Designing an antibody Fv against an FeS cluster biogenesis protein

The starting design is an antibody Fv that sits with its VH against an acidic loop of the target, an FeS cluster biogenesis domain-containing protein from Pseudomonadota, and its VL across a neighbouring hydrophobic patch. All structures and binding outcomes here come from computation, not measurement.

Target sequence: MFKITPEAAMQIKKNNTDNLPLRVAAKYEEDGSIHYGMGFDDRGLDEDITIKSEGIDIVIEASSIPILNDTTLDYAKLDGDDQSFIFINPKDPNYKAPTE

Starting design: VH: DVQLQESGPSLVKPSQTLSLTCSVTGDSVTRRAWSWIRKFPGNRLEYMGYVSYSGSTYYNPSLKSRISITRDTSKNQYYLDLNSVTTEDTATYYCANGRGEYWGQGTLVTVSA VL: DIVLTQSPATLSVTPGNSVSLSCRASQSDLNYVHWYQQKSHESPRLLIKATPYLNSGIPSRFSGSGSGTDFTLSINSVETEDFGMYFCQQKKDKTSTFGGGTKLEIK

Structure prediction before any mutation:
Amino acid sequence: MFKITPEAAMQIKKNNTDNLPLRVAAKYEEDGSIHYGMGFDDRGLDEDITIKSEGIDIVIEASSIPILNDTTLDYAKLDGDDQSFIFINPKDPNYKAPTE
Amino acid sequence: DVQLQESGPSLVKPSQTLSLTCSVTGDSVTRRAWSWIRKFPGNRLEYMGYVSYSGSTYYNPSLKSRISITRDTSKNQYYLDLNSVTTEDTATYYCANGRGEYWGQGTLVTVSA
Amino acid sequence: DIVLTQSPATLSVTPGNSVSLSCRASQSDLNYVHWYQQKSHESPRLLIKATPYLNSGIPSRFSGSGSGTDFTLSINSVETEDFGMYFCQQKKDKTSTFGGGTKLEIK
Repeated sequence: MFKITPEAAMQIKKNNTDNLPLRVAAKYEEDGSIHYGMGFDDRGLDEDITIKSEGIDIVIEASSIPILNDTTLDYAKLDGDDQSFIFINPKDPNYKAPTE
Repeated sequence: DVQLQESGPSLVKPSQTLSLTCSVTGDSVTRRAWSWIRKFPGNRLEYMGYVSYSGSTYYNPSLKSRISITRDTSKNQYYLDLNSVTTEDTATYYCANGRGEYWGQGTLVTVSA
Repeated sequence: DIVLTQSPATLSVTPGNSVSLSCRASQSDLNYVHWYQQKSHESPRLLIKATPYLNSGIPSRFSGSGSGTDFTLSINSVETEDFGMYFCQQKKDKTSTFGGGTKLEIK
């Protein structure tokens, strides 16, 4: 299942000035890599689903549901960089384990 | 909270048009997809079609020549028209949001001479 | 059109036992289904949205699994309130079809 961490939820709440659900999407590129998208949007798309994780309402685009299965959205440092949103997805060929 | 309620006639004669109204409260008819589903005697469900948030319509191919789904944004309602009905259209008709999270109570429509 | 075949047509169970309901799709590129419960004189109730997500307010004894052509609704420790009809639904390609249903009844 798709889920978010408490750290991601905290940063999403900070960014969500219009009190809209978080929309997430994923798409395979032609080279097999996965492109992720996120934004605030409450428009009803016909085949989307709404889930709740860490108190955040999340809309998953229908075509993204199988891609985002077992994916976690986190807000963390990667390789000592500043904090950013990170999609942790074992099916992603570019999967990189979180740093300590 | 979102609520849907079907209304319309319970009896329609063959060859006439079946017309139903779904009244929506707690959400905007322009922000979501809204569908019609029917349940035949014998517990078979049939998805009839929907109107999208943009107003585009999509119909079950088996009904395409007979079905029309429309909406009225000022009344926050959407509608089913099913033309040229026969006794085989006797069913309980449901309105629902496109995601299937909220359903009306259903209305039985009998098609009989 | 995508055909969904549900089996068995009727399933008799003693409360407290666990059951699995099958939904088989005619096309192999279907990645998920939705599951509904319908009791007598009630509207359908969404249980599982886009396998495996449990709908809000649905007891955790319900779960959905499967992919491709084979999908399963599992009910762990069936309760008396669970008896009724169960339907799977697919929503690929802008319209939808339902399976023929499985009736869950007391043994």

Numbering runs sequentially along each chain. Binder residues carry VH or VL, and all others belong to the target.

VH A33 and VH Y50 lie against target D46, and VH Y53 rests on L45. VH R31 forms a salt bridge with D42, while VH R99 reaches D48 and T50. VL Y53 covers M1, I49 and I51 and hydrogen-bonds to the F2 backbone, and VL Y32 leans on helix residues I65 and P66. Each variant is compared with the reference, the best design so far, which is initially this one.

1. Is the variant with VH Y50N, VH S52N, VL Y32S and VL K91Y predicted to strengthen or weaken binding? It is predicted to weaken it, so the reference stays. VH Y50 held target D46, and VL Y32 covered I65 and P66. Shrinking both rings may remove support on both sides, but the variant cannot be placed reliably enough to show new contacts.

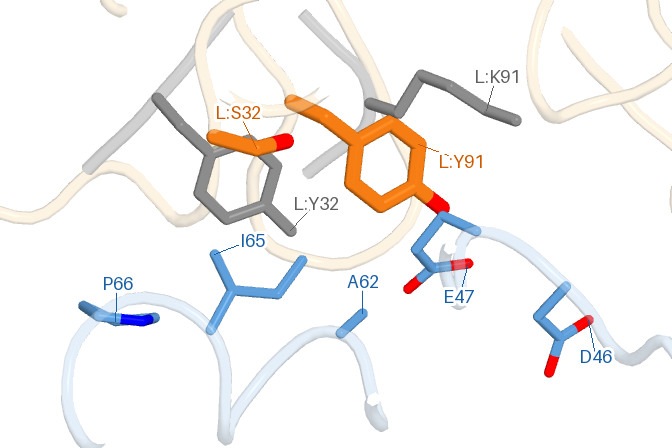
VL K91Y and VL Y32S near target D46, E47, I65 and P66, with old side chains gray, new ones orange and target residues blue. Throughout, dashed lines are the polar contacts of just the one model drawn; a bond that most other predictions lack is treated as absent in the text.

2. Would you agree that VH G98V with VL P52V makes a better binder? The prediction agrees, and this becomes the reference. VH G98 only grazed target D46, whereas valine sits against it, plausibly filling empty space. VL V52 keeps the proline's contact with M1. The pair gains even though VH R32 loses its hydrogen bond to the D42 backbone and VL A50 leaves I49.

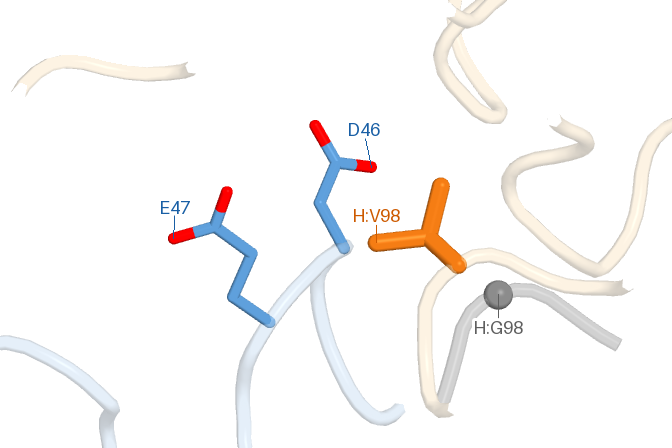
VH G98V beside target D46 and E47.

3. Do VH A33S, VH Y53T and VL A50D make this a weaker binder? Yes, a far weaker one in the prediction, and they are dropped. The old residues touched target D46, L45 and I65, respectively, and no dependable arrangement emerges for the new ones. Aspartate beside hydrophobic I65 could be costly, since burying a charge means stripping away its water.

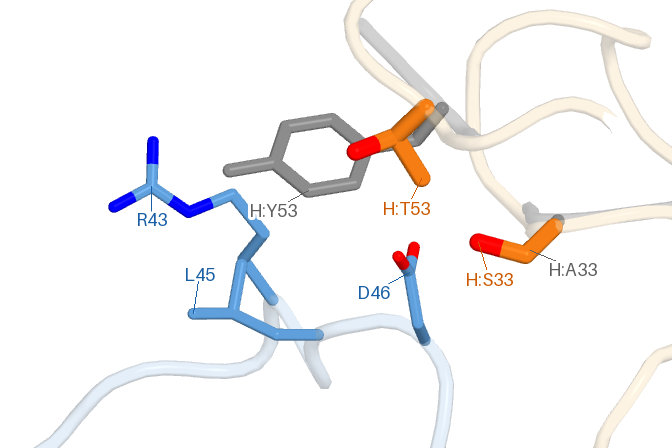
VH Y53T and VH A33S near target R43, L45 and D46, with the variant overlaid on the earlier pose.

4. Would ordering VH R99T with VL Y53W give you a better binder? No, it is expected to be far worse, and the reference stands. VH R99 hydrogen-bonded to the target backbone at L45 and D48, which threonine may be too short to reach. Tryptophan lacks the hydroxyl of VL Y53 and may fit its site differently. Both ideas are tentative because the variant's placement is uncertain.

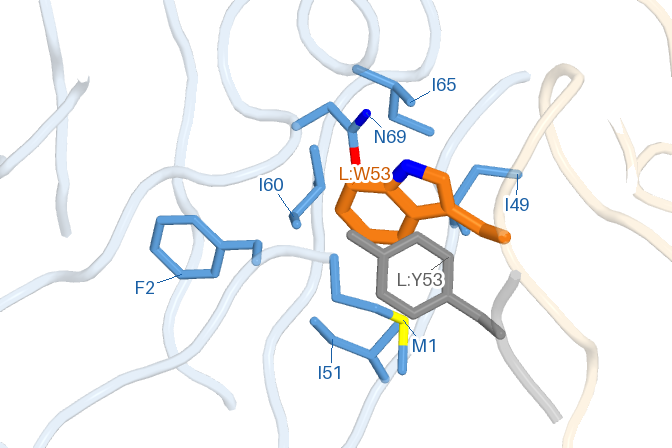
VL Y53W among target M1, F2, I49 and I51.

5. Is a variant with VH Y50L, VH S52D, VH Y53S and VL Y32W expected to keep, gain or lose binding? It is likely to lose a great deal and is set aside. VH Y50 and VH S52 both hydrogen-bonded to target D46. Leucine cannot do that, and aspartate would probably repel it. The rings on L45 and I65 change too, and the model finds no convincing fit.

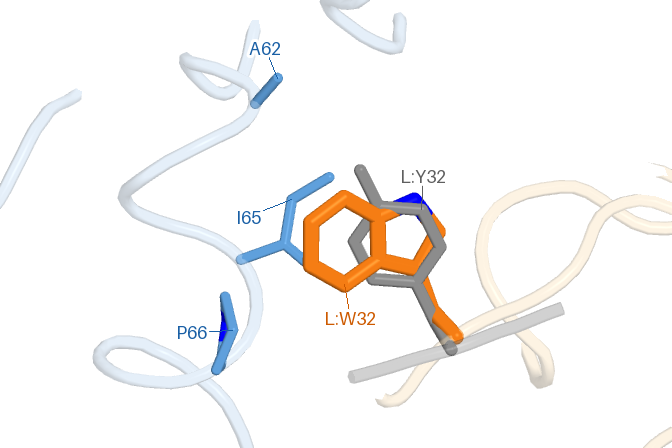
VL Y32W beside target A62, I65 and P66.

6. Should VH Y50R, VH Y53K, VH V98N and VL N31F together strengthen or weaken binding? Neither, as predicted binding stays about level, and the reference is kept. VH R50 forms salt bridges with target D46 and E47, and VH N98 hydrogen-bonds to the same pair. VH K53 trades contact with L45 for a bond to the G44 backbone, while VL F31 only brushes P66. The polar gains may simply offset lost nonpolar contact.

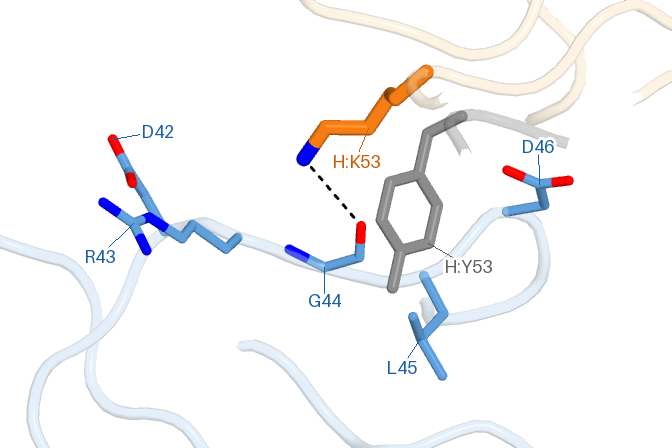
VH Y53K beside target G44, L45 and D46.

7. Is it fair to call the variant with VH A33L, VH Y53G and VL K91S a better binder? No, it is predicted to bind far worse and is discarded. The original side chains lay against target D46, L45 and E47, respectively. Leucine may crowd the first while the shorter residues abandon the others, though there is no trustworthy structure to confirm this.

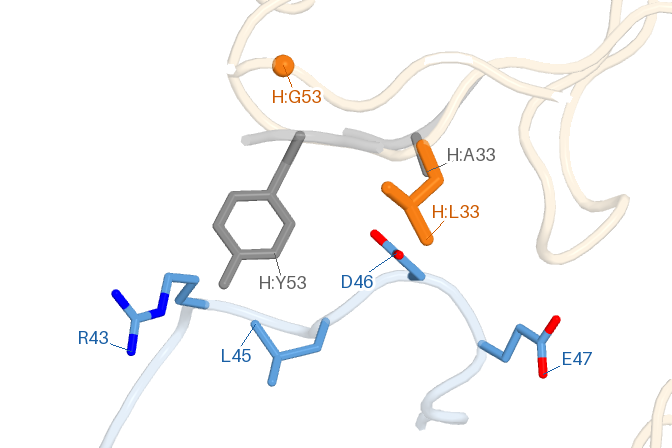
VH A33L and VH Y53G near target L45, D46 and E47, with the variant overlaid on the earlier pose.

8. Does combining VH A33S, VH S52R and VH R99Q weaken binding? No, predicted binding is stronger, and all three enter the reference. VH R52 lies along target D46 and replaces serine's hydrogen bond with a salt bridge, a natural match for an acidic loop, while VH Y50 lets go of D46. VH Q99 bonds to the backbone at D46 and D48, and VH S33 only skims the loop. VH A33S also appeared in variant 3, so its companions evidently matter.

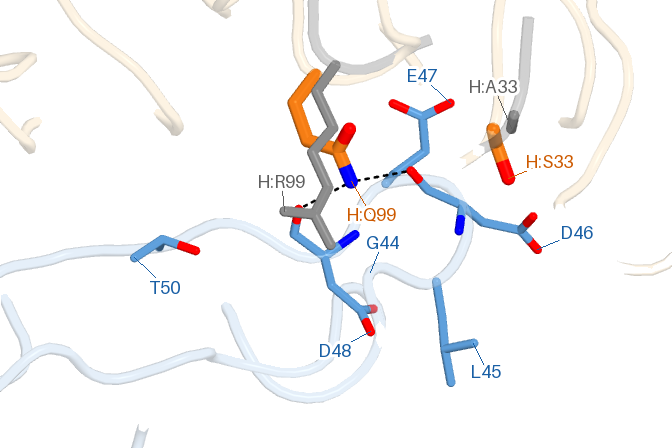
VH R99Q and VH A33S along the target stretch from G44 to D48.

9. Would you get a better binder by ordering VH T57A with VL L30G? No, the prediction is for an equivalent one, so the reference is unchanged. Neither position keeps contact with the target before or after, which probably explains why trimming them matters so little.

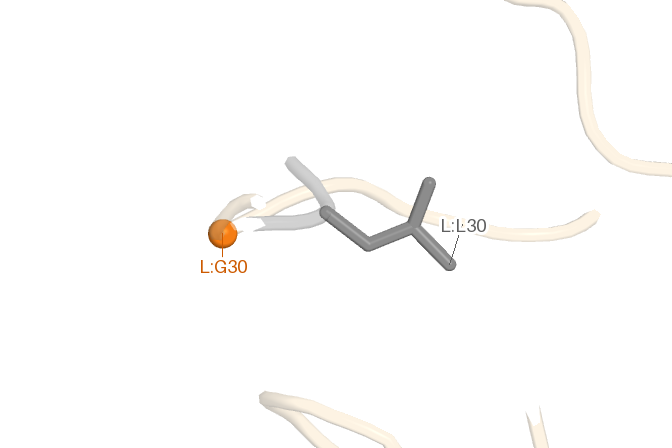
VL L30G, with no target residue near enough to be drawn.

10. With VH S33Q, VH Y53S, VH V98Y and VH E101K, is binding likely to be kept, gained or lost? Much of it is predicted to be lost, and none of these is retained. VH S33 and VH V98 sat close to target D46, where larger residues may not fit, and serine removes the ring that rested on L45. The variant has no well-defined position on the target, so the cause stays open.

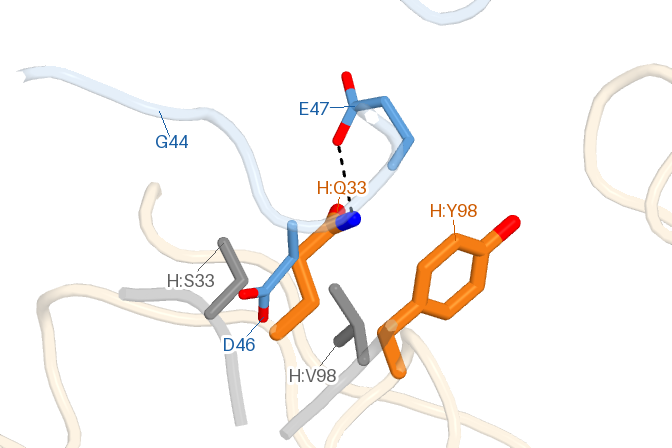
VH V98Y and VH S33Q near target G44, D46 and E47.

11. Are VH R31S, VH R52S, VL N31F and VL Y53W predicted to strengthen or weaken binding? They are predicted to weaken it sharply, and the reference holds. The serines cannot make the arginines' salt bridges to target D42 and D46, and the VL residues facing P66 and the patch around M1 change as well. Both sides of the interface may suffer, but the new contacts cannot be read reliably.

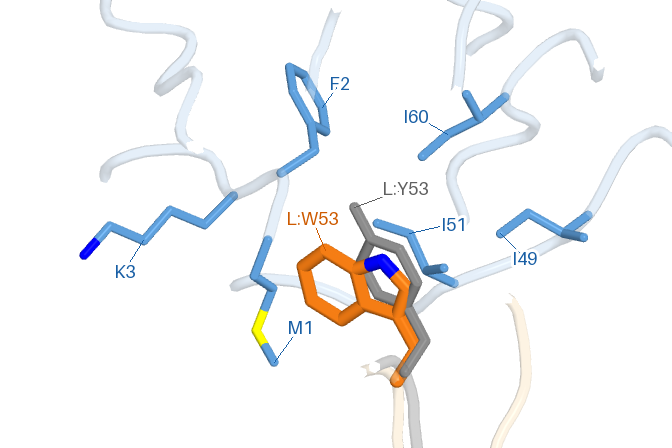
VL Y53W near target M1, F2, I49 and I51, with the variant overlaid on the earlier pose.

12. Would you agree that VH R32G, VH S54D, VH S56N and VL L30G improve the binder? The prediction agrees by a wide margin, making this the reference. VH R32 grazed target G44, its replacement grazes L45, and the other three make no lasting contact. The gains appear elsewhere: VH R31 and VH S33 hydrogen-bond to the L45 backbone, and VH Y50 regains its bond to D46. Glycine's flexibility may let the first VH loop settle against the target, though no variant isolates that substitution.

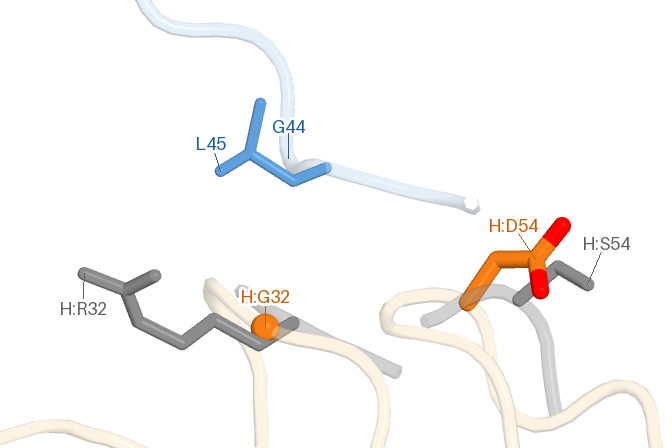
VH R32G and VH S54D, with target G44 and L45.

13. Do VH Y50D and VL K91Y leave a weaker binder? Yes, predicted binding falls, and they are not kept. VH D50 drops the tyrosine's hold on target D46, perhaps repelled by the like charge, and VH R31 and VH S33 lose their bonds to L45. VL Y91 sits more fully against E47 and VH R52 gains a salt bridge there, but these apparently do not compensate.

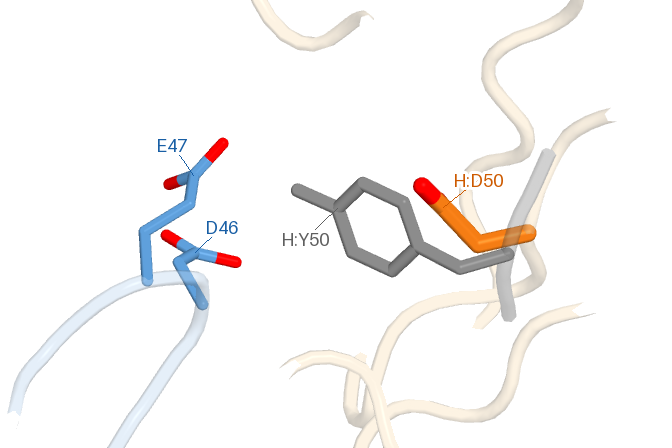
VH Y50D near target D46 and E47.

14. Would an order for VH R52K, VH Y53D and VL Y53N bring you a better binder? No, a far worse one is predicted, and the reference remains. Lysine preserves the charge that paired with target D46, but aspartate puts an acid where VH Y53 lay along G44, L45 and D46. Asparagine probably covers M1, I49 and I51 poorly. No clear binding arrangement emerges to separate these effects.

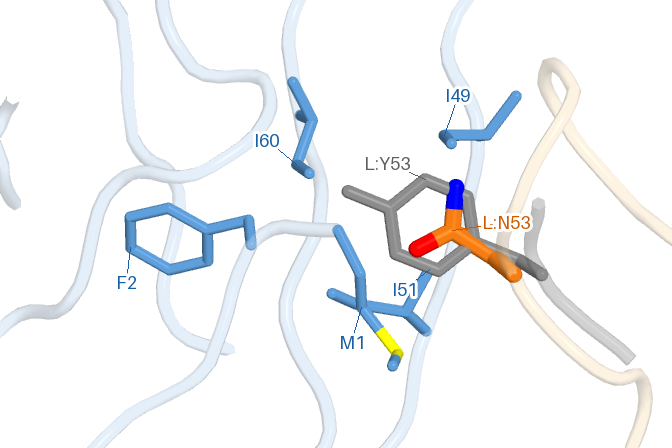
VL Y53N among target M1, F2, I49 and I51.

15. Should you expect VH S33Y, VH Y53K, VL V52I and VL K91Y to keep, gain or lose binding? Expect a large loss, so these are left behind. VH S33 bonded to the target's L45 backbone, where tyrosine may be too bulky. VH Y53K was tolerated in variant 6, in different company, and VL V52I is a modest change beside M1. With the variant's position unresolved, crowding is only a guess.

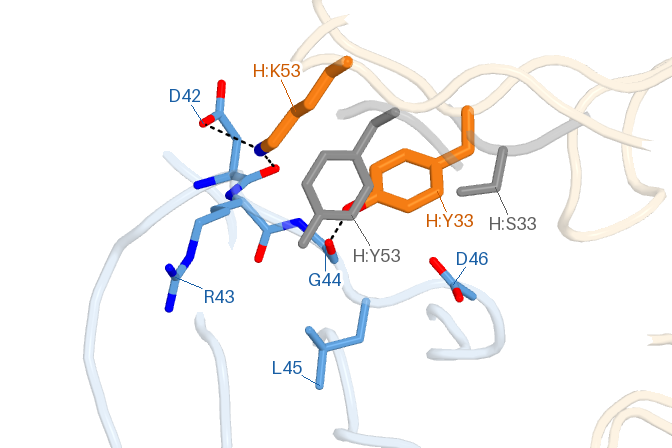
VH Y53K and VH S33Y near target G44, L45 and D46.

16. Does the model expect VH Q99K with VL Y53V to strengthen or weaken binding? It expects a severe weakening, and the reference stays. VH K99 touches target D46 but loses glutamine's backbone bonds. VL V53 reaches M1, I49 and I65 but gives up I51 and the bond to F2. The Fv shifts and, despite new bonds to D46 and E47, loses those to L45, suggesting that the backbone bonds help hold it in register.

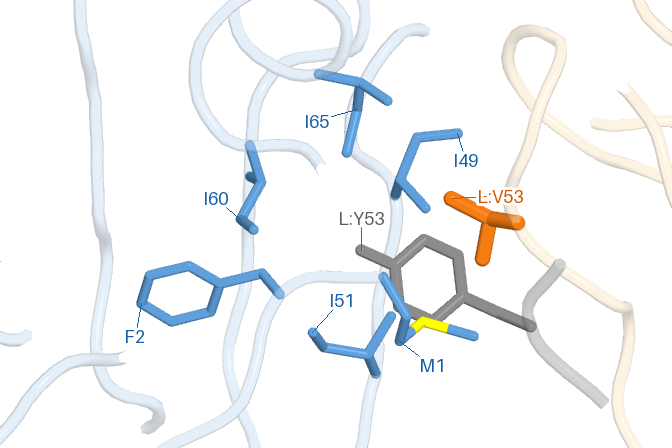
VL Y53V among target M1, F2, I49, I51 and I65.

17. Can you call the variant with VH R31S, VH Y53F, VL K49M and VL Y53N a better binder? No, it is predicted to bind far worse and is not adopted. The Fv sits differently, with VH S31 on target K14, VH F53 on N15, and VL M49 and VL N53 just brushing N19 and D57. The old backbone bonds to L45, T50 and F2 are gone, and losing the VL ones may help release the original site.

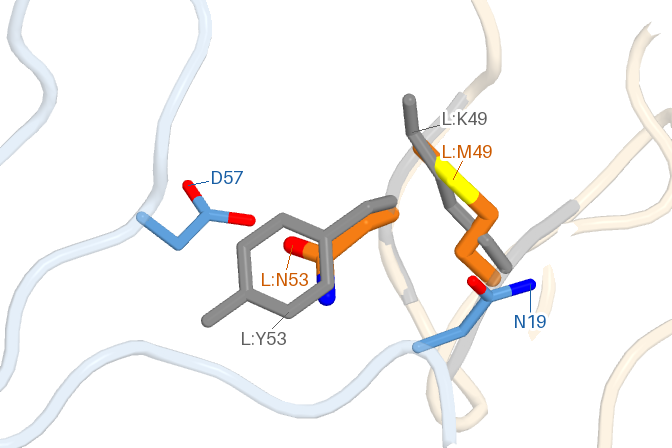
VL Y53N and VL K49M near target N19 and D57, with the old binder overlaid on the new pose.

The best design overall is variant 12, which has a confidently modelled interface and is predicted to bind far better than the start. It carries VH R32G, A33S, S52R, S54D, S56N, G98V and R99Q, plus VL L30G and P52V.

Final design: VH: DVQLQESGPSLVKPSQTLSLTCSVTGDSVTRGSWSWIRKFPGNRLEYMGYVRYDGNTYYNPSLKSRISITRDTSKNQYYLDLNSVTTEDTATYYCANVQGEYWGQGTLVTVSA VL: DIVLTQSPATLSVTPGNSVSLSCRASQSDGNYVHWYQQKSHESPRLLIKATVYLNSGIPSRFSGSGSGTDFTLSINSVETEDFGMYFCQQKKDKTSTFGGGTKLEIK

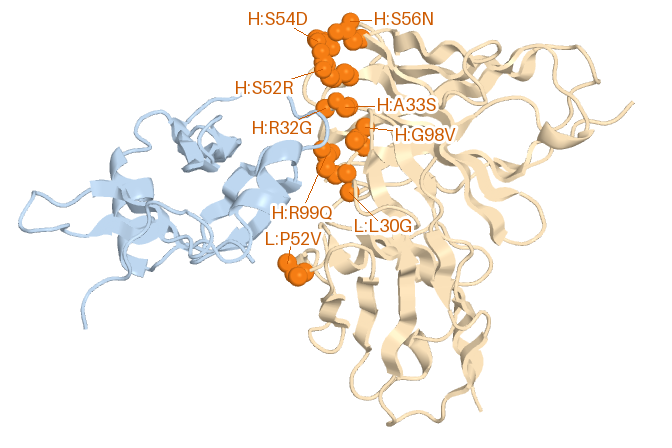
The whole final complex, with the target pale blue, the binder pale orange and side chains that differ from the start as orange spheres.

For the target's acidic loop, the predictions favor a mix of charge pairing and backbone hydrogen bonds. D46 is the hub, met by VH Y50, VH R52 and VL K94. Small VH S33 and the backbone of VH R31 bond to L45, with glycine between them at VH 32, and VH Q99 bonds to the backbone of D46 and D48. VH Y53 and VH V98 add close contact along the loop.

On the hydrophobic side, the predictions favor tyrosine at VL 53, which covers M1, I49 and I51 while bonding to F2. Every variant replacing it is predicted to bind far worse. VL Y32 and small VL A50 cover the helix at I65, and VL K49 bonds to the T50 backbone.

The predictions argue against large residues at VH 33, small ones at VH 53, and aspartate at VH 50, 52 or 53 or VL 50. Because substitutions always came in groups, these are patterns across variants, and the share of any single substitution remains uncertain.